The binder, an antibody Fv, covers a surface of the DUF1508 domain-containing protein from Methylobacterium made up of a strand edge, the face of a neighboring helix and nearby loops. The strand offers backbone hydrogen bonds, while the helix presents hydrophobic side chains flanked by glutamates.

Target sequence: MTNEIPHPYEIEVLPLEKPAGAYRWVLRRGGKLLERSDRPHPSEEKAWASAVKALEGDLTPTGRRR

Starting design: VH: QVQLQESGPGLVKPSETLSLTCTVSGGSIFDEDIYWGWIRQPPGKGLEWIGSIFVSGSTNYNPSLKSRVTISVDTSKNQFSLKMNSMTAADTAVYYCARQFKLIKKSGEPMTLHVSFYWGQGTLVTVSS VL: QSALTQPPSVSGAPGQRVAISCTGSSANIGARNGVHWYQQLPRTAPKLLIYGNSFRRSGVPDRFSGSQSGTSASLVITGLQPEDEADYFCQSFDTSLNARVFGTGTKVTVL

The two are predicted to dock like this:
């Protein structure tokens, strides 16, 4: 709705301690939390792929949930 | 599912202006976090980015083309457009529209990603005298 | 033109490994802007395979992998299949030009 300044999407992938060797992700826009992983991922690569897929879902269709 | 479709003339005379439109379906062009872009490919050759537009109207153009390119949005029609002046035979190409993202990777090796996630099918534009 | 440089063609038999190089500069690949790879099948639009150097887009087989070192990047296809015959383009962002820049393209031929 109000978007006077473009803010890039930001994805961060972080290791989990439980279970060790797994990863989680956080999706933000301009520092604000939009979404986070709902399960552990077995690698950084898979966590990233999950996060990008979630981004694509939030953007398509745009504004559907808002 | 987001789909993009280019439309416009397939033939343009030298020195004239190319005008192409990209119609977006399955999603709104008013996506405030998305760039909408144009990319071209001369037959049998590589890809060249022309420019991108953000929904606010902010544009970024390939410096080599900037003097003759205008990209605009029409939110009432869910479309964005390309105008390119002073066409020459060197501008003969397939023209693609694209839905593009800017992503910041904040972990490990930080990176800024400028990625074209969705492409239209392309339209051939021939510049012929 | 400040295109990224790729070999014009590479070839391999089914099941073999092929690698495609993408050579840039400190202003693009070397500037932490990531390298993305697009597959273009004959008479079709490019499709994103790999983004951010090494991350496979959902649905892309794990026989495709990417890497980056310094000012260069590589796409590797293992277990080469007939359907992999296509043109492949790398892409990055050039900070000095403030522009997206594509590689010159590589045709992969499956023998």
């Amino acid at each position: 709705m109000t978007n006077e300044i473009p803010h890039p999407y930001e994805i961060e992938v972080l290791p989990l301690e439980k279970p060790a060797g797994a990863y989680r992700w956080v999706l933000r826009r301009g520092g604000k939390l939009l979404e986070r992983s709902d399960r552990p991922h077995p690698s950084e690569e898979k966590a990233w792929a999950s996060a990008v897929k979630a981004l694509e879902g939030d953007l398509t269709p745009t504004g559907r949930r808002r | 599912q987001v789909q993009l479709q280019e439309s416009g003339p397939g033939l343009v005379k030298p020195s004239e202006t190319l005008s192409l439109t990209c119609t977006v379906s399955g999603g709104s062009i008013f996506d405030e976090d998305i760039y909408w872009g144009w990319i071209r490919q001369p037959p049998g050759k590589g890809l060249e980015w022309i420019g991108s537009i953000f929904v606010s109207g902010s544009t970024n153009y390939n410096p080599s083309l900037k003097s003759r390119v205008t990209i605009s949005v029409d939110t009432s029609k869910n479309q964005f457009s390309l105008k390119m002046n002073s066409m020459t035979a060197a501008d003969t190409a397939v023209y693609y529209c694209a839905r593009q993202f800017k992503l910041i990777k904040k972990s490990g090796e930080p990176m800024t990603l400028h990625v074209s996630f969705y492409w239209g099918q392309g339209t051939l534009v021939t510049v012929s005298s | 033109q400040s295109a990224l440089t790729q070999p014009p063609s590479v070839s391999g038999a089914p099941g073999q490994r092929v690698a495609i190089s993408c050579t840039g500069s400190s202003a693009n690949i070397g500037a932490r802007n990531g390298v993305h790879w697009y597959q273009q099948l004959p008479r079709t639009a490019p499709k994103l395979l790999i983004y951010g150097n090494s991350f496979r887009r959902s649905g892309v087989p794990d026989r495709f992998s990417g890497s980056q070192s310094g000012t260069s990047a590589s796409l590797v296809i293992t277990g080469l299949q007939p359907e992999d015959e296509a043109d492949y383009f790398c892409q990055s962002f050039d900070t000095s030009l403030n522009a997206r820049v594509f590689g010159t393209g590589t045709k992969v031929t499956v023998l």

Nothing here was measured in a binding experiment; the structures and the outcomes are all computed. Binder residues carry H: or L: for the heavy or light chain, target residues have no prefix, and numbering is sequential along each chain. Each candidate is compared with the baseline, the best design so far.

## Candidate 1

With asparagine in place of H:Ile104 and arginine in place of L:Phe55, the design is predicted to bind more weakly. The isoleucine, in CDR-H3, rests against Pro8 and Glu10 while its backbone pairs with Tyr9 and Ile11. The phenylalanine, in CDR-L2, lies against Glu45 and Trp48. Losing hydrophobic packing may be the cost, but the new complex cannot be modelled reliably, and neither replacement can be singled out.

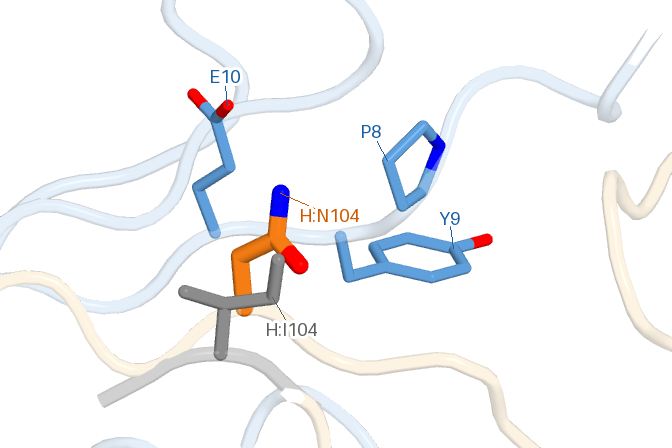
Asparagine in place of H:Ile104 near Pro8, Tyr9 and Glu10, with the old side chain gray, the new one orange and target residues blue. Throughout, dashed lines are the polar contacts of just the one model drawn; the text counts only contacts that most of the models share.

## Candidate 2

Isoleucine in place of H:Ser28 leaves predicted binding about the same. Neither residue at this CDR-H1 position keeps in contact with the target, so the added hydrophobic surface presumably has nothing to bury itself against.

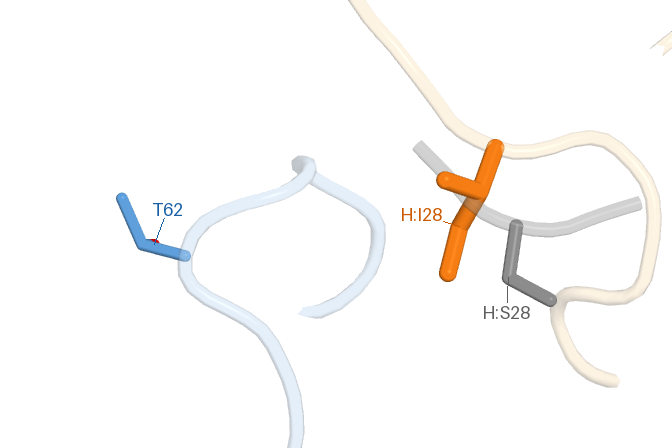
Isoleucine in place of H:Ser28, shown with Thr62.

## Candidate 3

Aspartate in place of H:Glu32 and tyrosine in place of H:Phe54 are together computed to be neutral. The shorter acid in CDR-H1 loses the salt bridge to Arg29, while either ring in CDR-H2 sits against Pro6. The bridge may be worth little, or the two effects may cancel.

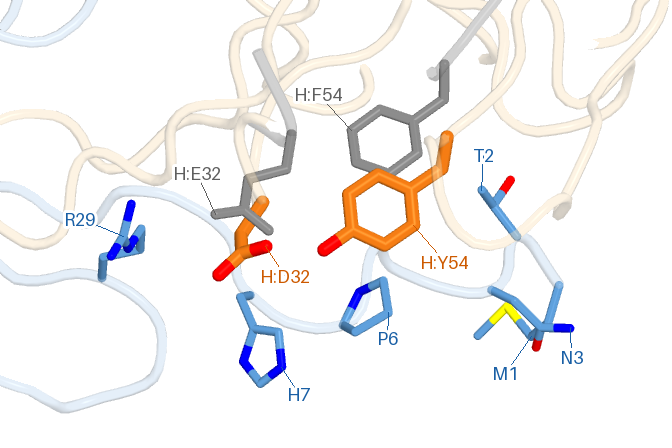
Aspartate in place of H:Glu32 and tyrosine in place of H:Phe54, with Pro6, His7 and Arg29.

## Candidate 4

Tyrosine in place of H:Phe54, now with aspartate in place of H:Ser56, is predicted to strengthen binding. The tyrosine reaches Ile5 as well as Pro6, whereas its CDR-H2 neighbor makes no lasting contact before or after. The binder also shifts: H:Asp33 meets His7, H:Tyr118 hydrogen bonds to Thr60, and H:Ile34 leaves Leu59. Because the same tyrosine brings no net gain in candidate 3, credit stays with the pair. Both replacements enter the baseline.

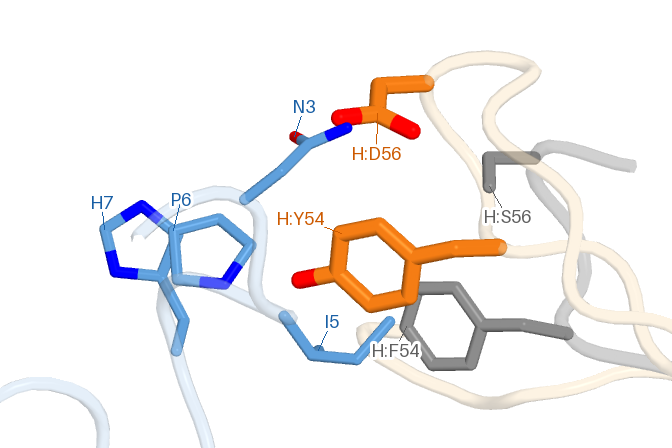
Tyrosine in place of H:Phe54 and aspartate in place of H:Ser56, with Ile5, Pro6 and His7.

## Candidate 5

Aspartate in place of H:Ser107 is computed to be unfavorable. This CDR-H3 residue keeps its packing and hydrogen bond with Val13 and adds contact with Glu12, but it now holds a negative charge close to Glu44. Repulsion between the acids probably outweighs the added contact.

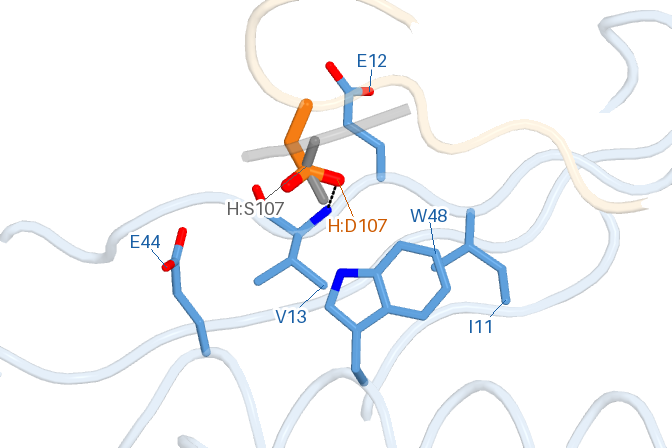
Aspartate in place of H:Ser107, with Glu12, Val13 and Glu44.

## Candidate 6

Tryptophan in place of H:Tyr35 and arginine in place of L:Tyr51 make a far poorer predicted binder. In the baseline, the CDR-H1 tyrosine touches Ile5, and the light-chain framework tyrosine lies on Val52 and Glu56, hydrogen bonding to the latter. No trustworthy arrangement emerges for the candidate, so the damage could arise at either site.

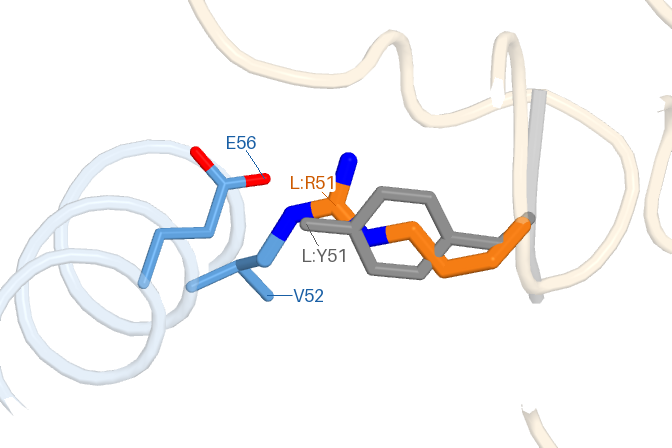
Arginine in place of L:Tyr51, with Val52 and Glu56.

## Candidate 7

Histidine in place of H:Tyr118 is predicted to weaken binding. The tyrosine, at the end of CDR-H3, hydrogen bonds to Thr60, while the shorter histidine finds no stable partner. H:Lys102 also loses its contact with Pro8 and its backbone pairing with Tyr9, so the cost may come partly from a disturbance along the loop.

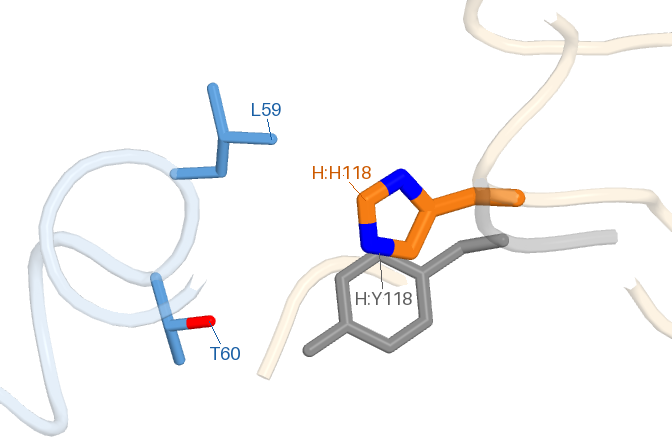
Histidine in place of H:Tyr118, with Leu59 and Thr60.

## Candidate 8

Lysine in place of L:Ser58 is predicted to impair binding. Like the serine, the lysine in CDR-L2 only grazes Glu56, and it forms no salt bridge despite the opposite charge. The contacts do not explain the decline.

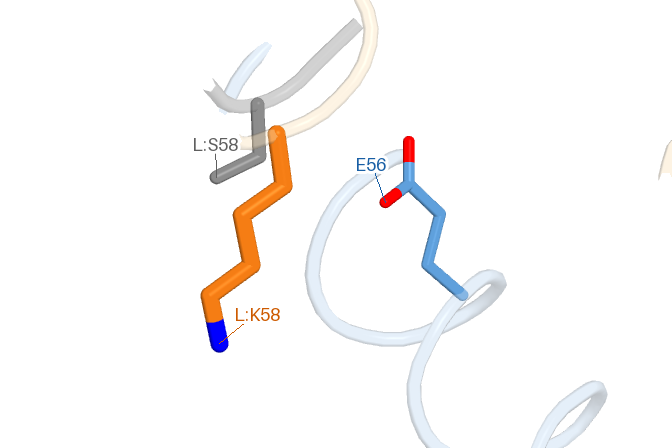
Lysine in place of L:Ser58, with Glu56.

## Candidate 9

With serine in place of H:Phe30 and aspartate in place of H:Phe117, the design is predicted to bind more tightly. The CDR-H1 position has no persistent contact in either form. In CDR-H3, a ring lying against Glu56 and Leu59 gives way to an acid that merely brushes Leu59. Elsewhere, H:Leu103 gains Trp48 and H:Asn60 gains Asn3, while H:Tyr118 loses its bond to Thr60. The loops may settle better without these rings, though the separate contributions are unknown. Both replacements are carried forward.

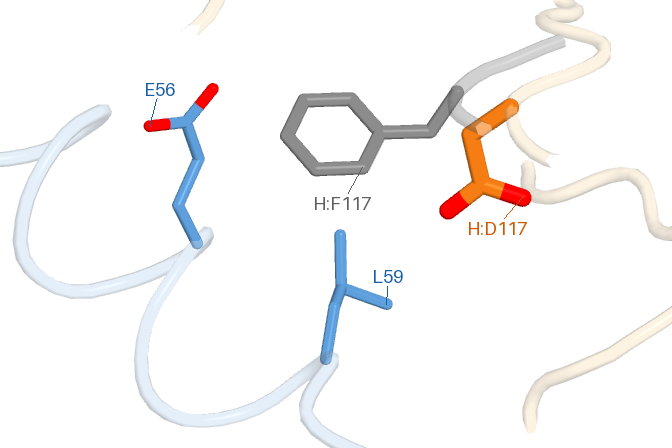
Aspartate in place of H:Phe117, with Glu56 and Leu59.

## Candidate 10

Asparagine in place of H:Glu32 and valine in place of L:Phe55 make little difference to predicted binding. The asparagine gives up the glutamate's contact with His7. The valine touches Trp48 and Val52 where the ring touches Ala49 and Val52, suggesting that a smaller hydrophobic group can serve on this part of the helix.

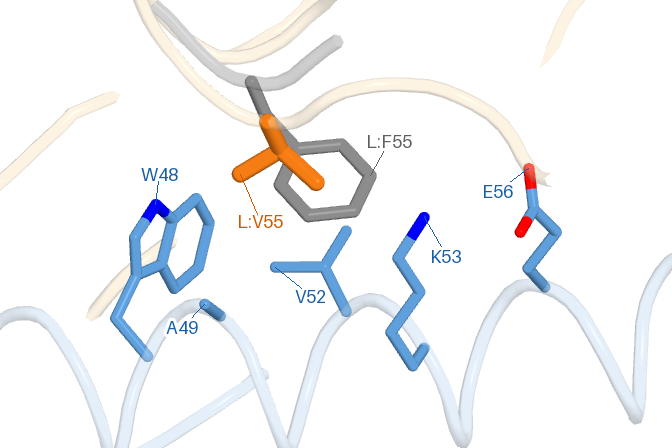
Valine in place of L:Phe55, with Trp48, Ala49 and Val52.

## Candidate 11

Serine in place of H:Ile104 is predicted to weaken binding greatly. Backbone pairing with Tyr9 and Ile11 survives, but packing against Pro8 and Glu10 disappears. This lone replacement isolates the side chain's importance: its nonpolar bulk probably covers the proline and helps shield the paired backbones from water.

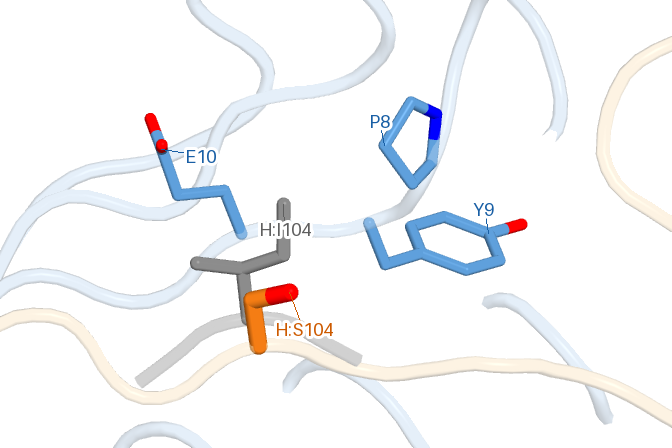
Serine in place of H:Ile104, with Pro8, Tyr9 and Glu10.

## Candidate 12

Serine in place of H:Thr59, combined with arginine in place of L:Tyr51, is computed to be highly unfavorable. The CDR-H2 position loses a backbone hydrogen bond to Asn3. The arginine still touches Val52 and forms a salt bridge with Glu56, but L:Phe55 comes away from Val52. Both candidates containing this arginine fare very poorly, which suggests that a charge pair cannot stand in for the aromatic ring, although the arginine is never tested alone.

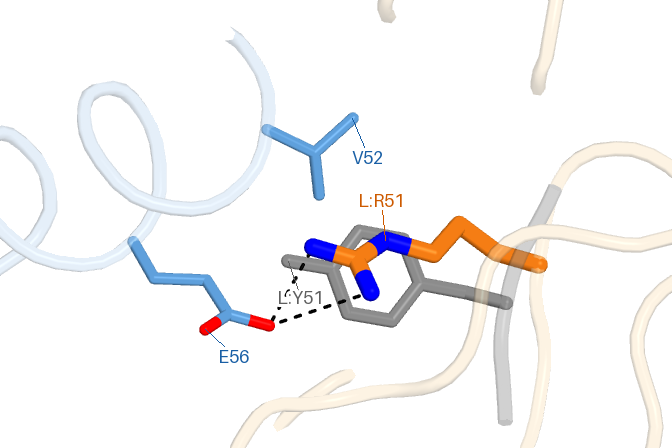
Arginine in place of L:Tyr51, beside Val52 and Glu56.

## Candidate 13

Asparagine in place of H:Ile104 and valine in place of L:Phe55 give a poorer predicted binder. The valine preserves contact with Ala49 and Val52. The asparagine retains the backbone pairing and touches Glu10, but both it and H:Lys102 lose Pro8. Since the valine is tolerated in candidate 10, uncovering the proline is the likelier cause.

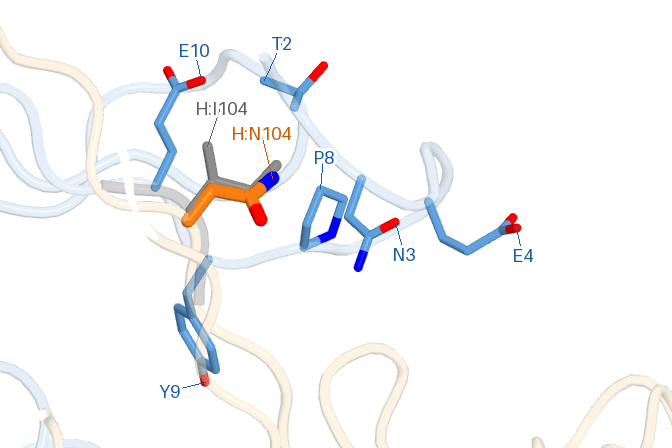
Asparagine in place of H:Ile104, with Pro8, Tyr9 and Glu10.

## Candidate 14

Glycine in place of H:Asp33 is predicted to improve binding greatly. The aspartate, in CDR-H1, presses against Tyr9 and forms a salt bridge with Arg29, whereas glycine only skims these residues and His7. With the side chain gone, H:Tyr54 reaches His7 and H:Phe101 reaches Tyr9, although H:Ile104 loses Glu10. The extra room or backbone freedom plausibly lets the rings close in, and an acid no longer has to shed water at the interface. The glycine joins the baseline.

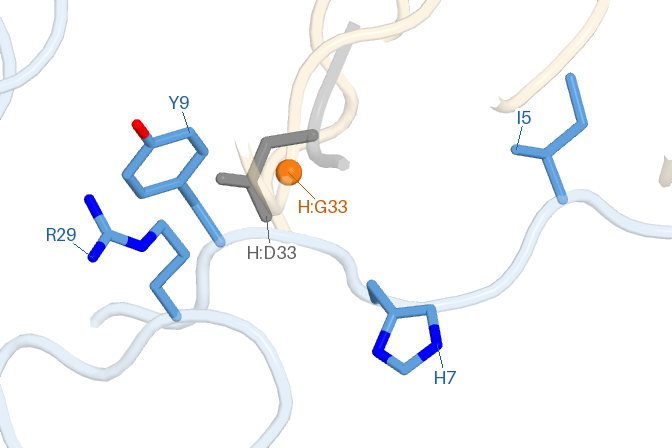
Glycine in place of H:Asp33, with His7, Tyr9 and Arg29.

## Candidate 15

Lysine in place of H:Ser107 and alanine in place of H:Leu113, both in CDR-H3, leave predicted binding essentially unchanged. The lysine trades Val13 for Glu12 and Leu14, and neither leucine nor alanine steadily engages the target. A salt bridge gained between H:Glu32 and Arg29 may offset the one lost between H:Lys106 and Glu10.

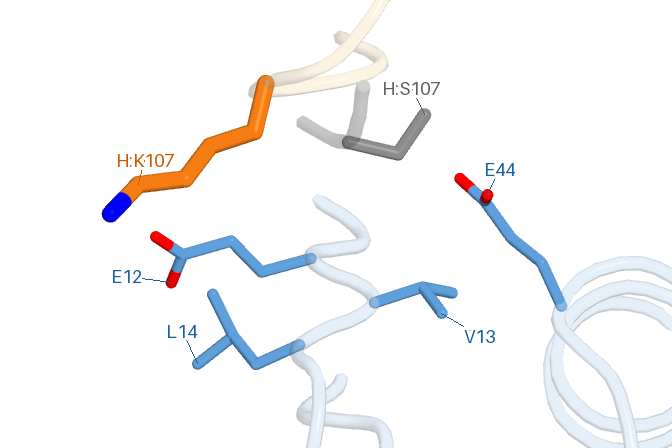
Lysine in place of H:Ser107, with Glu12, Val13 and Leu14.

## Candidate 16

With threonine in place of H:Gly33 and tryptophan in place of H:Leu103, the design is predicted to bind more weakly. The CDR-H3 leucine spans strand and helix, touching Tyr9, Glu10, Ile11, Trp48 and Leu55; tryptophan exchanges Glu10 for Val52. Threonine fills the space by Tyr9 and Arg29, and the ring contacts gained with glycine vanish. Renewed crowding there fits the result, but the bulky tryptophan may also contribute.

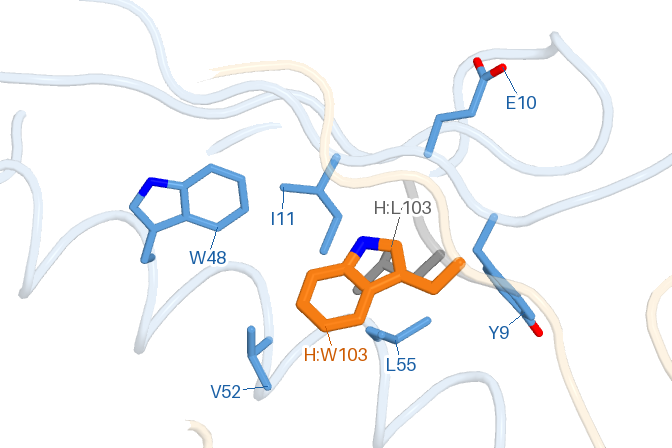
Tryptophan in place of H:Leu103, with Tyr9, Ile11, Trp48, Val52 and Leu55.

## Candidate 17

Asparagine in place of H:Gly108 is computed to be roughly neutral. This CDR-H3 position loses its backbone hydrogen bond to Glu44, while H:Glu32 gains a salt bridge with Arg29. The hydrogen bond appears either minor or readily compensated.

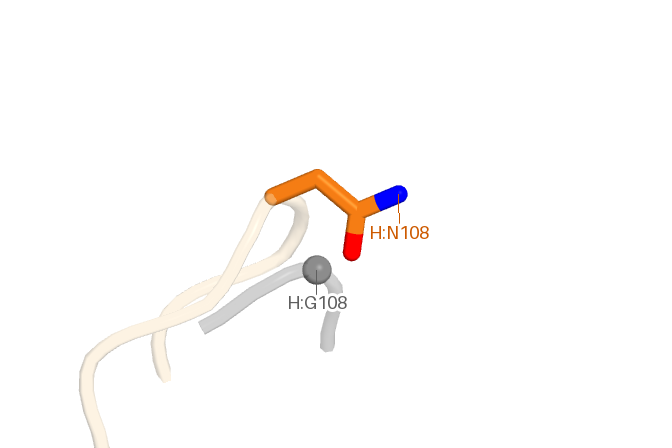
Asparagine in place of H:Gly108, with the old binder laid onto the new pose and no target residue near enough to draw.

## Candidate 18

Aspartate in place of H:Gly108 and arginine in place of H:Tyr118 yield a comparable predicted binder. The bond to Glu44 is lost again, and a glancing contact with Leu59 becomes one with Thr60. The tyrosine no longer hydrogen bonds to Thr60 in this baseline, which may be why replacing it is tolerated here, unlike in candidate 7.

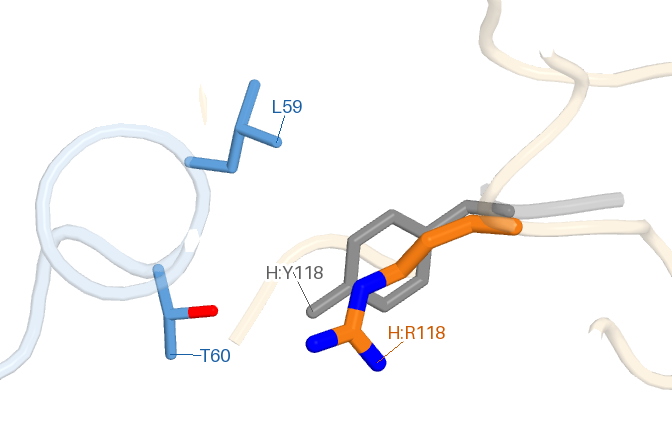
Arginine in place of H:Tyr118, with Leu59 and Thr60.

## The resulting design

The best design is candidate 14, a far better predicted binder than the start, with a confidently modelled interface. It carries serine in place of H:Phe30, glycine in place of H:Asp33, tyrosine in place of H:Phe54, and aspartate in place of both H:Ser56 and H:Phe117.

Final design: VH: QVQLQESGPGLVKPSETLSLTCTVSGGSISDEGIYWGWIRQPPGKGLEWIGSIYVDGSTNYNPSLKSRVTISVDTSKNQFSLKMNSMTAADTAVYYCARQFKLIKKSGEPMTLHVSDYWGQGTLVTVSS VL: QSALTQPPSVSGAPGQRVAISCTGSSANIGARNGVHWYQQLPRTAPKLLIYGNSFRRSGVPDRFSGSQSGTSASLVITGLQPEDEADYFCQSFDTSLNARVFGTGTKVTVL

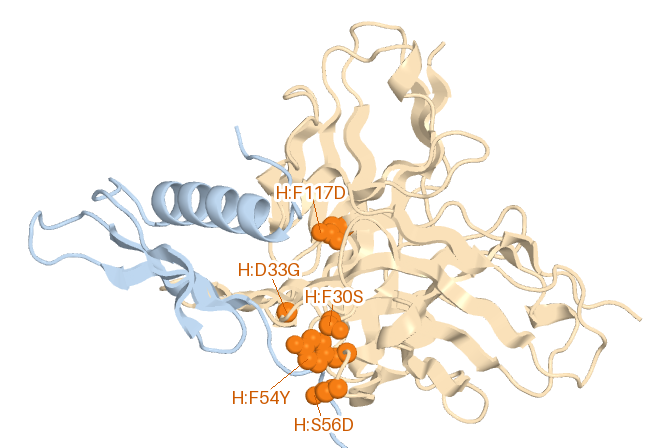
The whole final complex, with the target pale blue, the binder pale orange and side chains that differ from the start as orange spheres.

The predictions favor a binder whose CDR-H3 backbone pairs with Tyr9, Ile11 and Val13 through H:Lys102, H:Ile104 and H:Lys106, supported by hydrophobic side chains. H:Ile104 covers Pro8, H:Leu103 bridges strand and helix, and H:Phe101 meets Tyr9 and Leu59. Nearby, they favor glycine at H:33, apparently to leave room, and an aromatic ring at H:54 against Ile5, Pro6 and His7. Over Val52, they favor keeping L:Tyr51 and a hydrophobic residue at L:55.

They argue against small polar residues at H:104, an acid at H:107 beside Glu44 and lysine at L:58, and less conclusively against arginine at L:51 or a restored side chain at H:33. On this surface, close nonpolar packing around the paired strands appears to count for more in predicted binding than added salt bridges.